The target is a YlxR domain-containing protein from unclassified Zetaproteobacteria, and the sequence used may cover just one domain of it. The binding site joins a stretch of strand and loop to neighboring helices. The binder is a 63-residue minibinder.

Target sequence: MQRSCLACRKQTDKATLLRIVVDEDGQVWPDVLQKAPGRGAYVCWQSKCLSHIHERQFVRAWKGRQIADGQAALLQERASSAVLQLCRQGFRRLRSALSIGRDAVMHRMWDKAPMLVLLASNAGAALHRQIEDACGKRQATGLKTTLVIFGDSATLSDIVERDVVSVLALNDSPACASLRQYCLYYRQLRETE

Starting binder: MPFFSEDDENLSAEEQLEKFVEYFARELGIDPEDISPEETARLLLEVSPPLYREFKKILRRLQ

Predicted structure:
Amino acid sequence: MQRSCLACRKQTDKATLLRIVVDEDGQVWPDVLQKAPGRGAYVCWQSKCLSHIHERQFVRAWKGRQIADGQAALLQERASSAVLQLCRQGFRRLRSALSIGRDAVMHRMWDKAPMLVLLASNAGAALHRQIEDACGKRQATGLKTTLVIFGDSATLSDIVERDVVSVLALNDSPACASLRQYCLYYRQLRETE
Amino acid sequence: MPFFSEDDENLSAEEQLEKFVEYFARELGIDPEDISPEETARLLLEVSPPLYREFKKILRRLQ
């Protein structure tokens, strides 16, 4: 199924786009799971696209529907919040499988399994370099390693419900495929230009 | 497209609830047996208010 981004008009598979819907009160909501009722519009999972939606595009997409004022300005944060909650639920479910903190993550780097690593944007330069280097070495030997700069230390600490977390990792099994995707979407939504 | 297909229109409210909970549990990577309808509603409210409203309609029909 092909759909066009409401902002940039790029046509791509709808499964790779953020679906948005309007409710009975004229509020525009992200539909991350693509299951909410009603006619959907679609936008790229990119900060630049979400920040460039104009109210007139909503009116065009949902002809005959009343759209409340200011909905374009709310959408990016609504989408970020929804994705962050999905990330939080994923980390809660997988809590026992997490390596949290520098030492635990560096120990996990010896594991041959695919790996997902989240690093805070405000991690110290030494930690940042150490993690990037370790991930790069794994990738060079053919081990799948996904490194995501995922918010700051406050964000990481909040989603795993622990103090002072700058890095965490887990094996990137099929059980965490959705969580990996949500983490990537969150990063993309939070990118600034 | 709505969460339920045309074939799903014949499902009872209990069957619709089970299908809804099973879908969300699998999307979150949770065993459907490990999440209650009430927990599903709480998560939906945080993730998708429009979908939460549909789910609450199903729950109300089961009272």

The target's strands contribute V21, D23 and W29, its loop runs from D31 to P37, and its helices present Q85, L86, Q89, R92, R93, S178 and Y182. All structures and binding effects here are computed, with a model scoring each interface, and none is measured. Each variant carries replacements in the binder and is compared with the reference, the best design up to that point.

What happens with E46→S + S48→R, in helix 3 and the loop after it? The variant is predicted to bind worse, and the model cannot place it reliably. In the reference, E46 lies against target Q85, while S48 grazes target D31 and A36. Serine may be too short to reach Q85, or arginine too bulky for the loop, but the two effects cannot be separated.

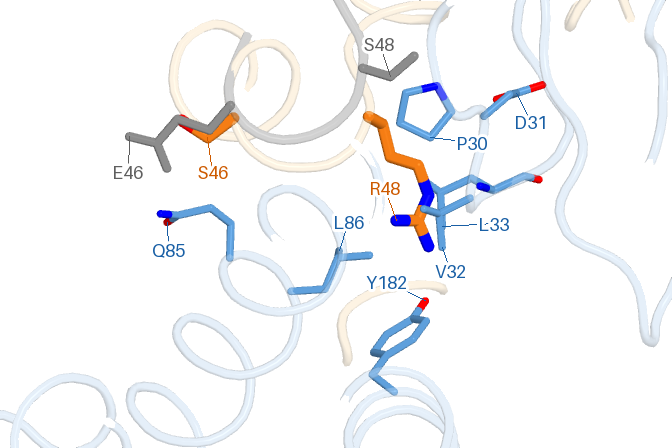
E46→S + S48→R laid onto the earlier pose near target D31, L33 and Q85, with old side chains gray, new ones orange and target residues blue. Each close-up shows one of several predicted models, with close polar atoms joined by dashes; a bond that most other predictions lack is treated as absent in the text.

How does L28→F, in helix 2, compare? It is level with the reference by the score and is not kept. Phenylalanine rests on target Q89 as leucine does, although the backbone hydrogen bond to target R93 disappears. The position seems to tolerate a larger hydrophobic group without profiting from it.

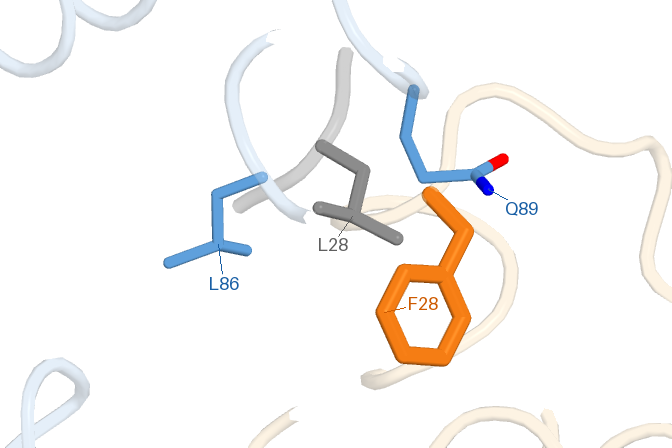
L28→F beside target L86 and Q89.

What does F20→I do in the same helix? It gives a predicted gain and becomes the reference. Neither side chain touches the target consistently, so the effect is probably indirect, perhaps through the binder's own packing. Binder L28 trades target Q89 and R93 for L33, and binder Y23 leaves target K35. Binder D34 and L43 pick up target R93 and Q85, respectively.

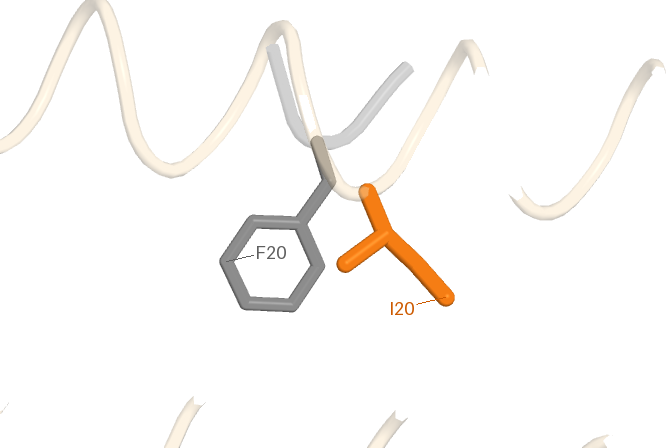
F20→I, with the old binder laid onto the new pose and no target residue near enough to draw.

How does L51→N fare in helix 4? The result is a large predicted loss, with no dependable binding pose. Leucine sits against target K35, whose long hydrocarbon stem can serve as a nonpolar surface. A shorter, polar asparagine is probably a poor partner for it.

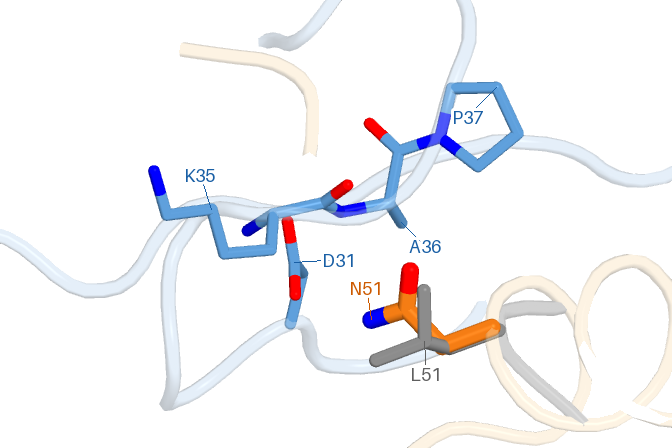
L51→N near target D31, K35, A36 and P37.

What about V47→I + Y52→G, in helices 3 and 4? The pair is predicted to improve binding and is carried forward. V47 touches target L86, whereas isoleucine, one carbon larger, reaches Q85 as well. Position 52 has no lasting target contact before or after. Binder Y23 and F24 also settle against target K35, with Y23 forming a hydrogen bond. Fuller packing at 47 is a plausible cause, though neither replacement is tested alone.

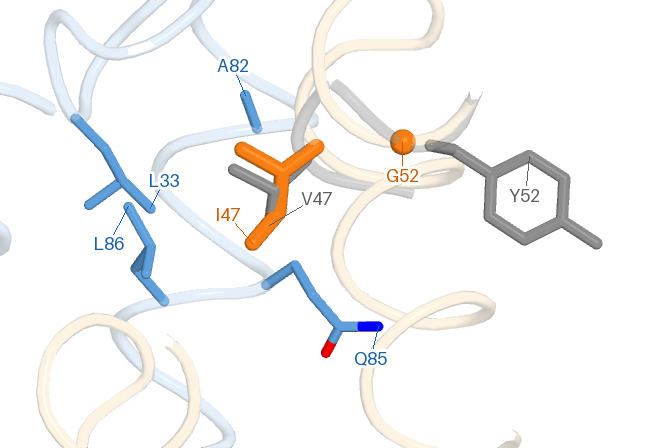
V47→I + Y52→G, with target L33, A82, Q85 and L86.

What does L51→N do on this new reference? It is again predicted to bind far worse, and its placement is uncertain. Here the leucine covers target K35 and A36. The same outcome on two backgrounds suggests that this patch needs a nonpolar partner.

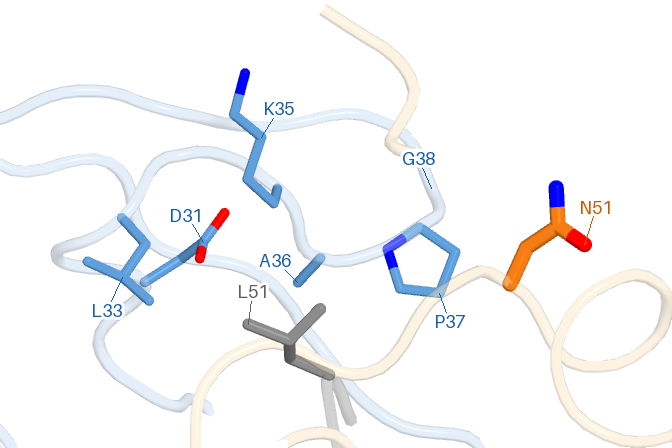
L51→N laid onto the earlier pose near target L33, K35, A36 and P37.

How does E54→Q, further along helix 4, turn out? Predicted binding is essentially unchanged, so the reference stands. Both side chains lean on target P37. They are similar in shape, and the negative charge appears unnecessary for this contact.

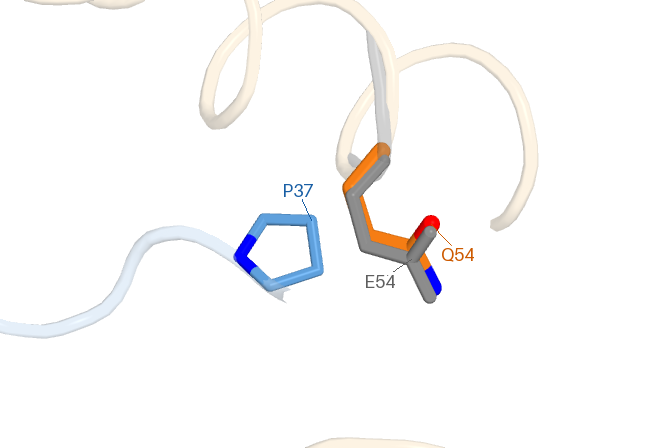
E54→Q next to target P37.

What comes of F24→Q + E54→K, in helices 2 and 4? This variant is inferior by the score. F24 lies against target K35, but glutamine finds no regular partner, while K54 keeps the contact with target P37. Binder Y23 also loses K35, although binder E27 gains a salt bridge to it. Removing the aromatic ring may be the cost, but a positive charge at 54 could contribute too.

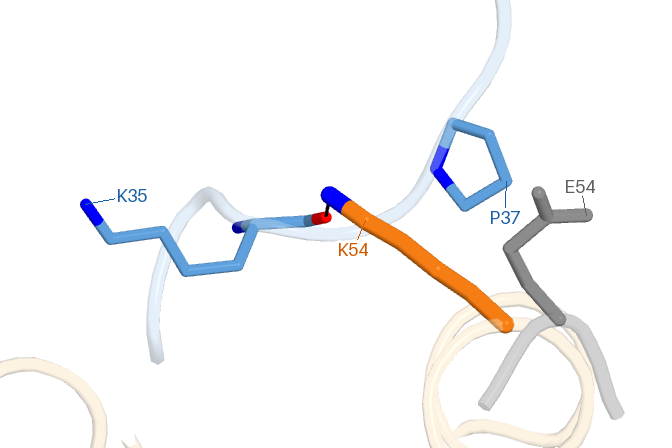
E54→K, with target K35 and P37.

What is the effect of A13→P + L28→F + P49→G, spread over helices 2 and 4? Together they bring a large predicted loss and leave no trustworthy pose. In the reference, A13 has no stable target contact, L28 brushes target L86 and Q89, and P49 rests on target W29. Since L28→F was neutral earlier, suspicion falls on the other two, both of which alter backbone flexibility.

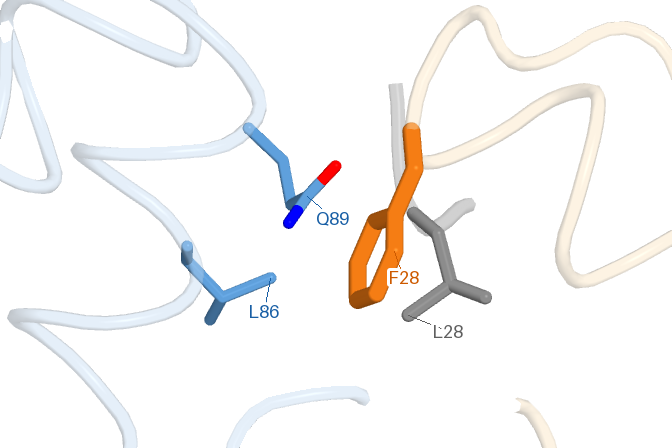
L28→F near target L86 and Q89.

How do P49→Y + L51→N work together in helix 4? They are predicted to impair binding severely, and the model settles on no convincing arrangement. The original residues cover target W29, K35 and A36. L51→N alone is enough for a loss of this kind, so the pair reveals little about tyrosine.

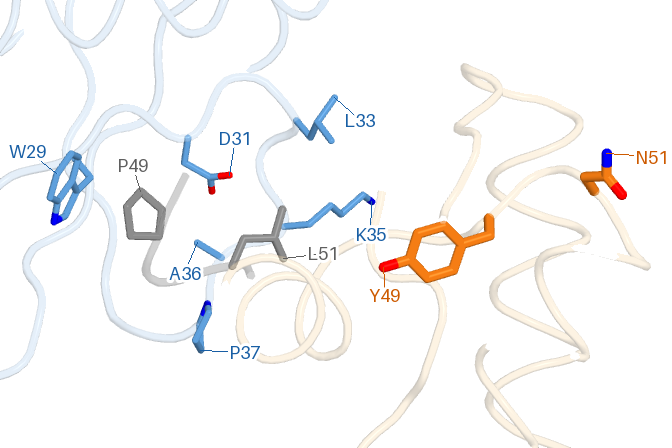
P49→Y + L51→N laid onto the earlier pose near target W29, K35 and A36.

And P49→Y by itself? It is predicted to bind worse, though less drastically than the pair. Tyrosine still meets target W29. However, binder Y23 and F24 shift toward target L33, giving up a hydrogen bond and a packing contact with K35. Proline's rigid ring at the start of helix 4 may help set the binder's position.

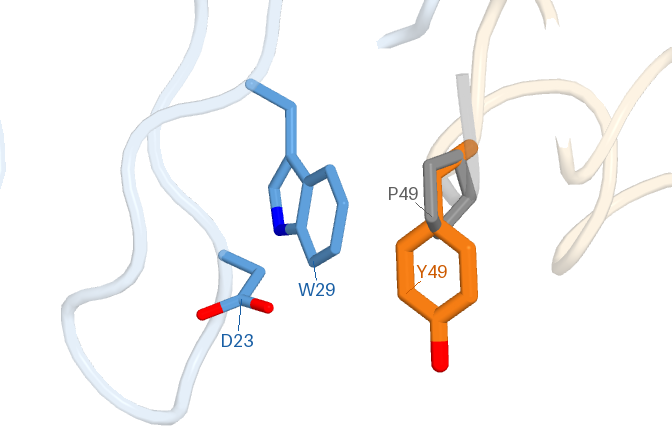
P49→Y, with target D23 and W29.

What does P49→G do alone? It causes a large predicted loss. Lacking a side chain, glycine only skims target W29, and binder I30 loses its contact with target Q89. Both reduced packing and a looser backbone are plausible causes. This replacement could account for the earlier triple variant's result.

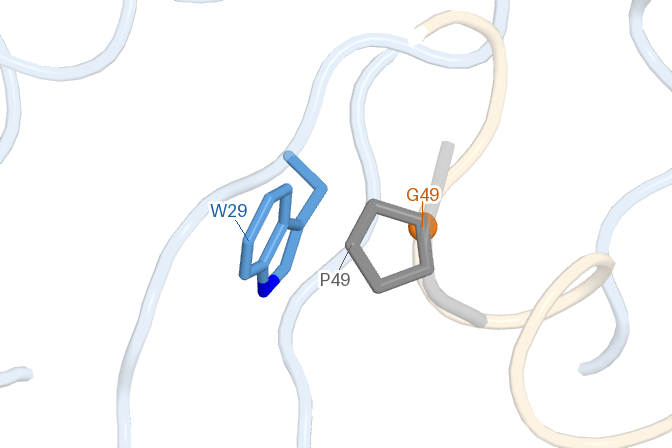
P49→G beside target W29.

Where does P49→I land? It is far inferior by the score. Isoleucine does lie against target W29, so nonpolar contact alone is apparently insufficient. Binder Y23 and F24 lose interactions with target K35, while binder E27 gains a hydrogen bond to target Y182. With aromatic, minimal and branched replacements all behind, proline's particular geometry is the likeliest explanation.

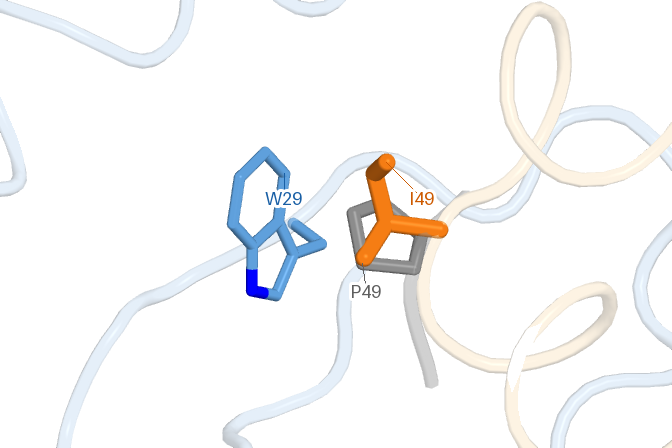
P49→I beside target W29.

What follows from L44→Q + E46→M + E54→F, in helices 3 and 4? The variant is predicted to bind much worse. L44 lightly touches target L33, a contact that glutamine does not sustain. Methionine lies against target Q85 but cannot reproduce the hydrogen bond that E46 makes in this reference. F54 stays on target P37. The lost bond may matter, as may a polar residue at 44 disturbing the binder's core, but neither is isolated.

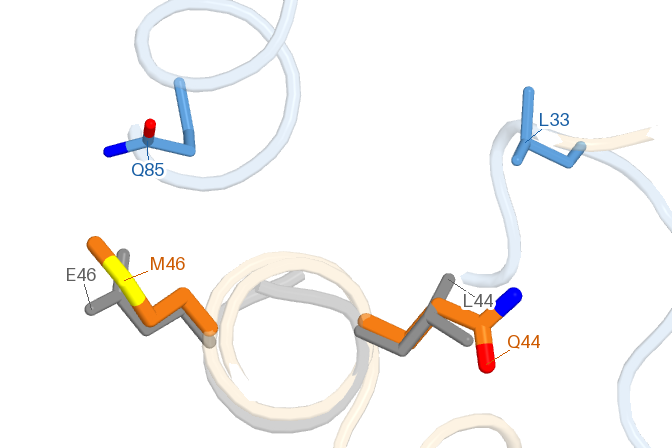
L44→Q + E46→M, with target L33 and Q85.

How does L28→A perform in helix 2? It is predicted to impair binding sharply. Leucine only brushes target L86 and Q89, and alanine does likewise while also grazing G90, so these contacts do not explain the drop. Elsewhere, binder Y23 and F24 lose interactions with target K35. Given that phenylalanine was tolerated, hydrophobic bulk at 28 may support the binder's own shape.

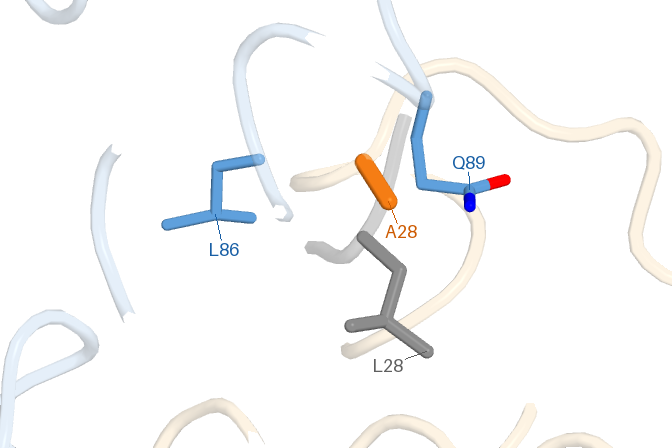
L28→A near target L86 and Q89.

What about F3→Y + Y23→D + L51→I, in the N-terminal loop and helices 2 and 4? The combination is superior by the score and becomes the reference. All three positions meet target K35. Y3 keeps phenylalanine's packing and adds a backbone-to-backbone hydrogen bond. Binder D23 exchanges tyrosine's hydrogen bond and packing for a salt bridge. I51 covers target K35 and A36 as leucine does, preserving the nonpolar character that asparagine lacks. Pairing the lysine's charge while covering its stem makes chemical sense, but no single replacement can claim the predicted gain.

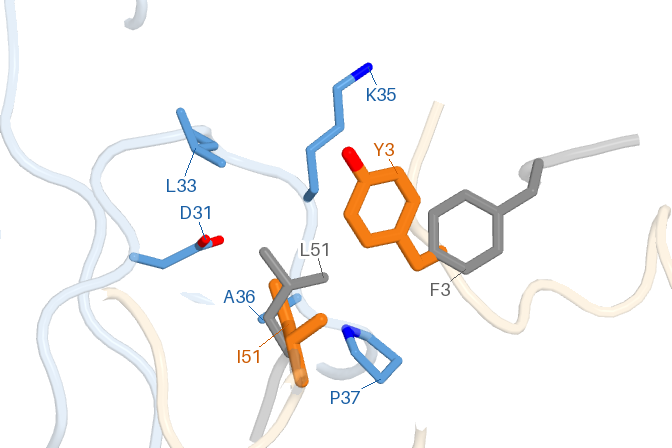
F3→Y + L51→I, with target L33, K35, A36 and P37.

What results from G29→Q + P50→L, in the loop after helix 2 and in helix 4? They are predicted to improve binding, and both are kept. G29 hardly reaches target R93, whereas glutamine lies along it and hydrogen-bonds to both R93 and target S178. P50 touches target W29, and leucine extends that contact to target V21 and D23. Binder I47 also gains packing and a backbone hydrogen bond with target V32. Each longer side chain appears to fill available space, though their separate contributions are unknown.

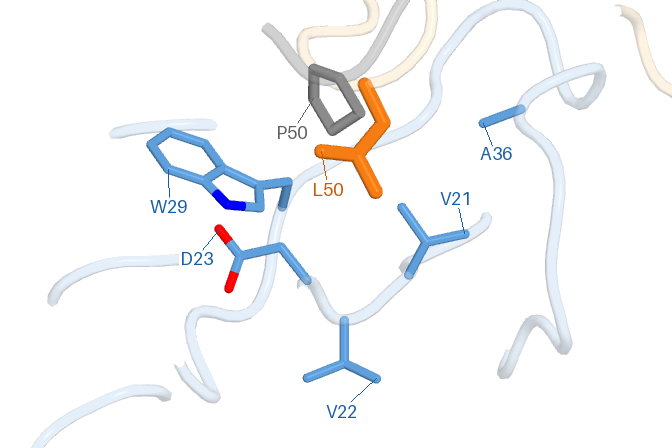
P50→L, with target V21, D23 and W29.

That variant is the best overall and is predicted to bind far better than the starting design, with a confidently modelled interface. It carries F3→Y + F20→I + Y23→D + G29→Q + V47→I + P50→L + L51→I + Y52→G.

Final binder: MPYFSEDDENLSAEEQLEKIVEDFARELQIDPEDISPEETARLLLEISPLIGREFKKILRRLQ

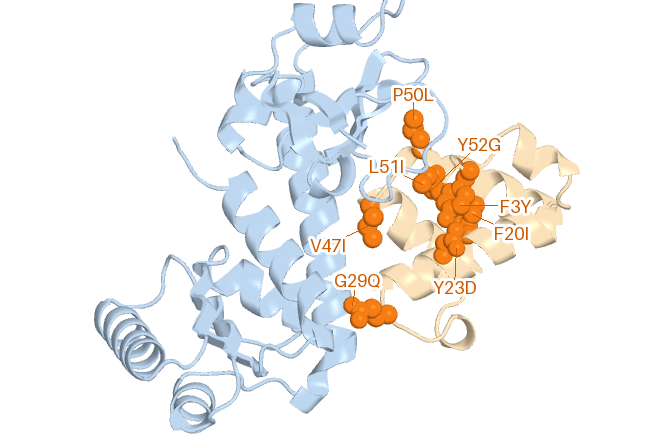
The final complex, with the target pale blue, the binder pale orange and side chains that differ from the start shown as orange spheres.

What does this target want from a binder? The predictions favor a largely nonpolar run at binder positions 47 to 51. I47 meets target V32, L33, Q85 and L86, P49 and L50 cover target W29, and leucine or isoleucine at 51 covers target K35 and A36. Within that run, a small serine at 48 hydrogen-bonds to the target loop. The predictions also favor hydrophobic bulk at binder 28 and isoleucine over phenylalanine at 20.

Polar partners surround this center in the best model. Binder D23 pairs with target K35, Q29 with target R93 and S178, E46 with target Q85, E39 with target R92, and R53 with target D23. Aromatic binder residues Y3 and F24 lie on target K35 and L33, respectively. These preferences are less certain, because none was tested alone. Binder position 54 accepts either glutamate or glutamine.

The predictions argue most clearly against replacing P49, putting asparagine at 51 or shrinking 28 to alanine. Variants that disturb binder 24, 44, 46 or 48 alongside other positions also call for caution.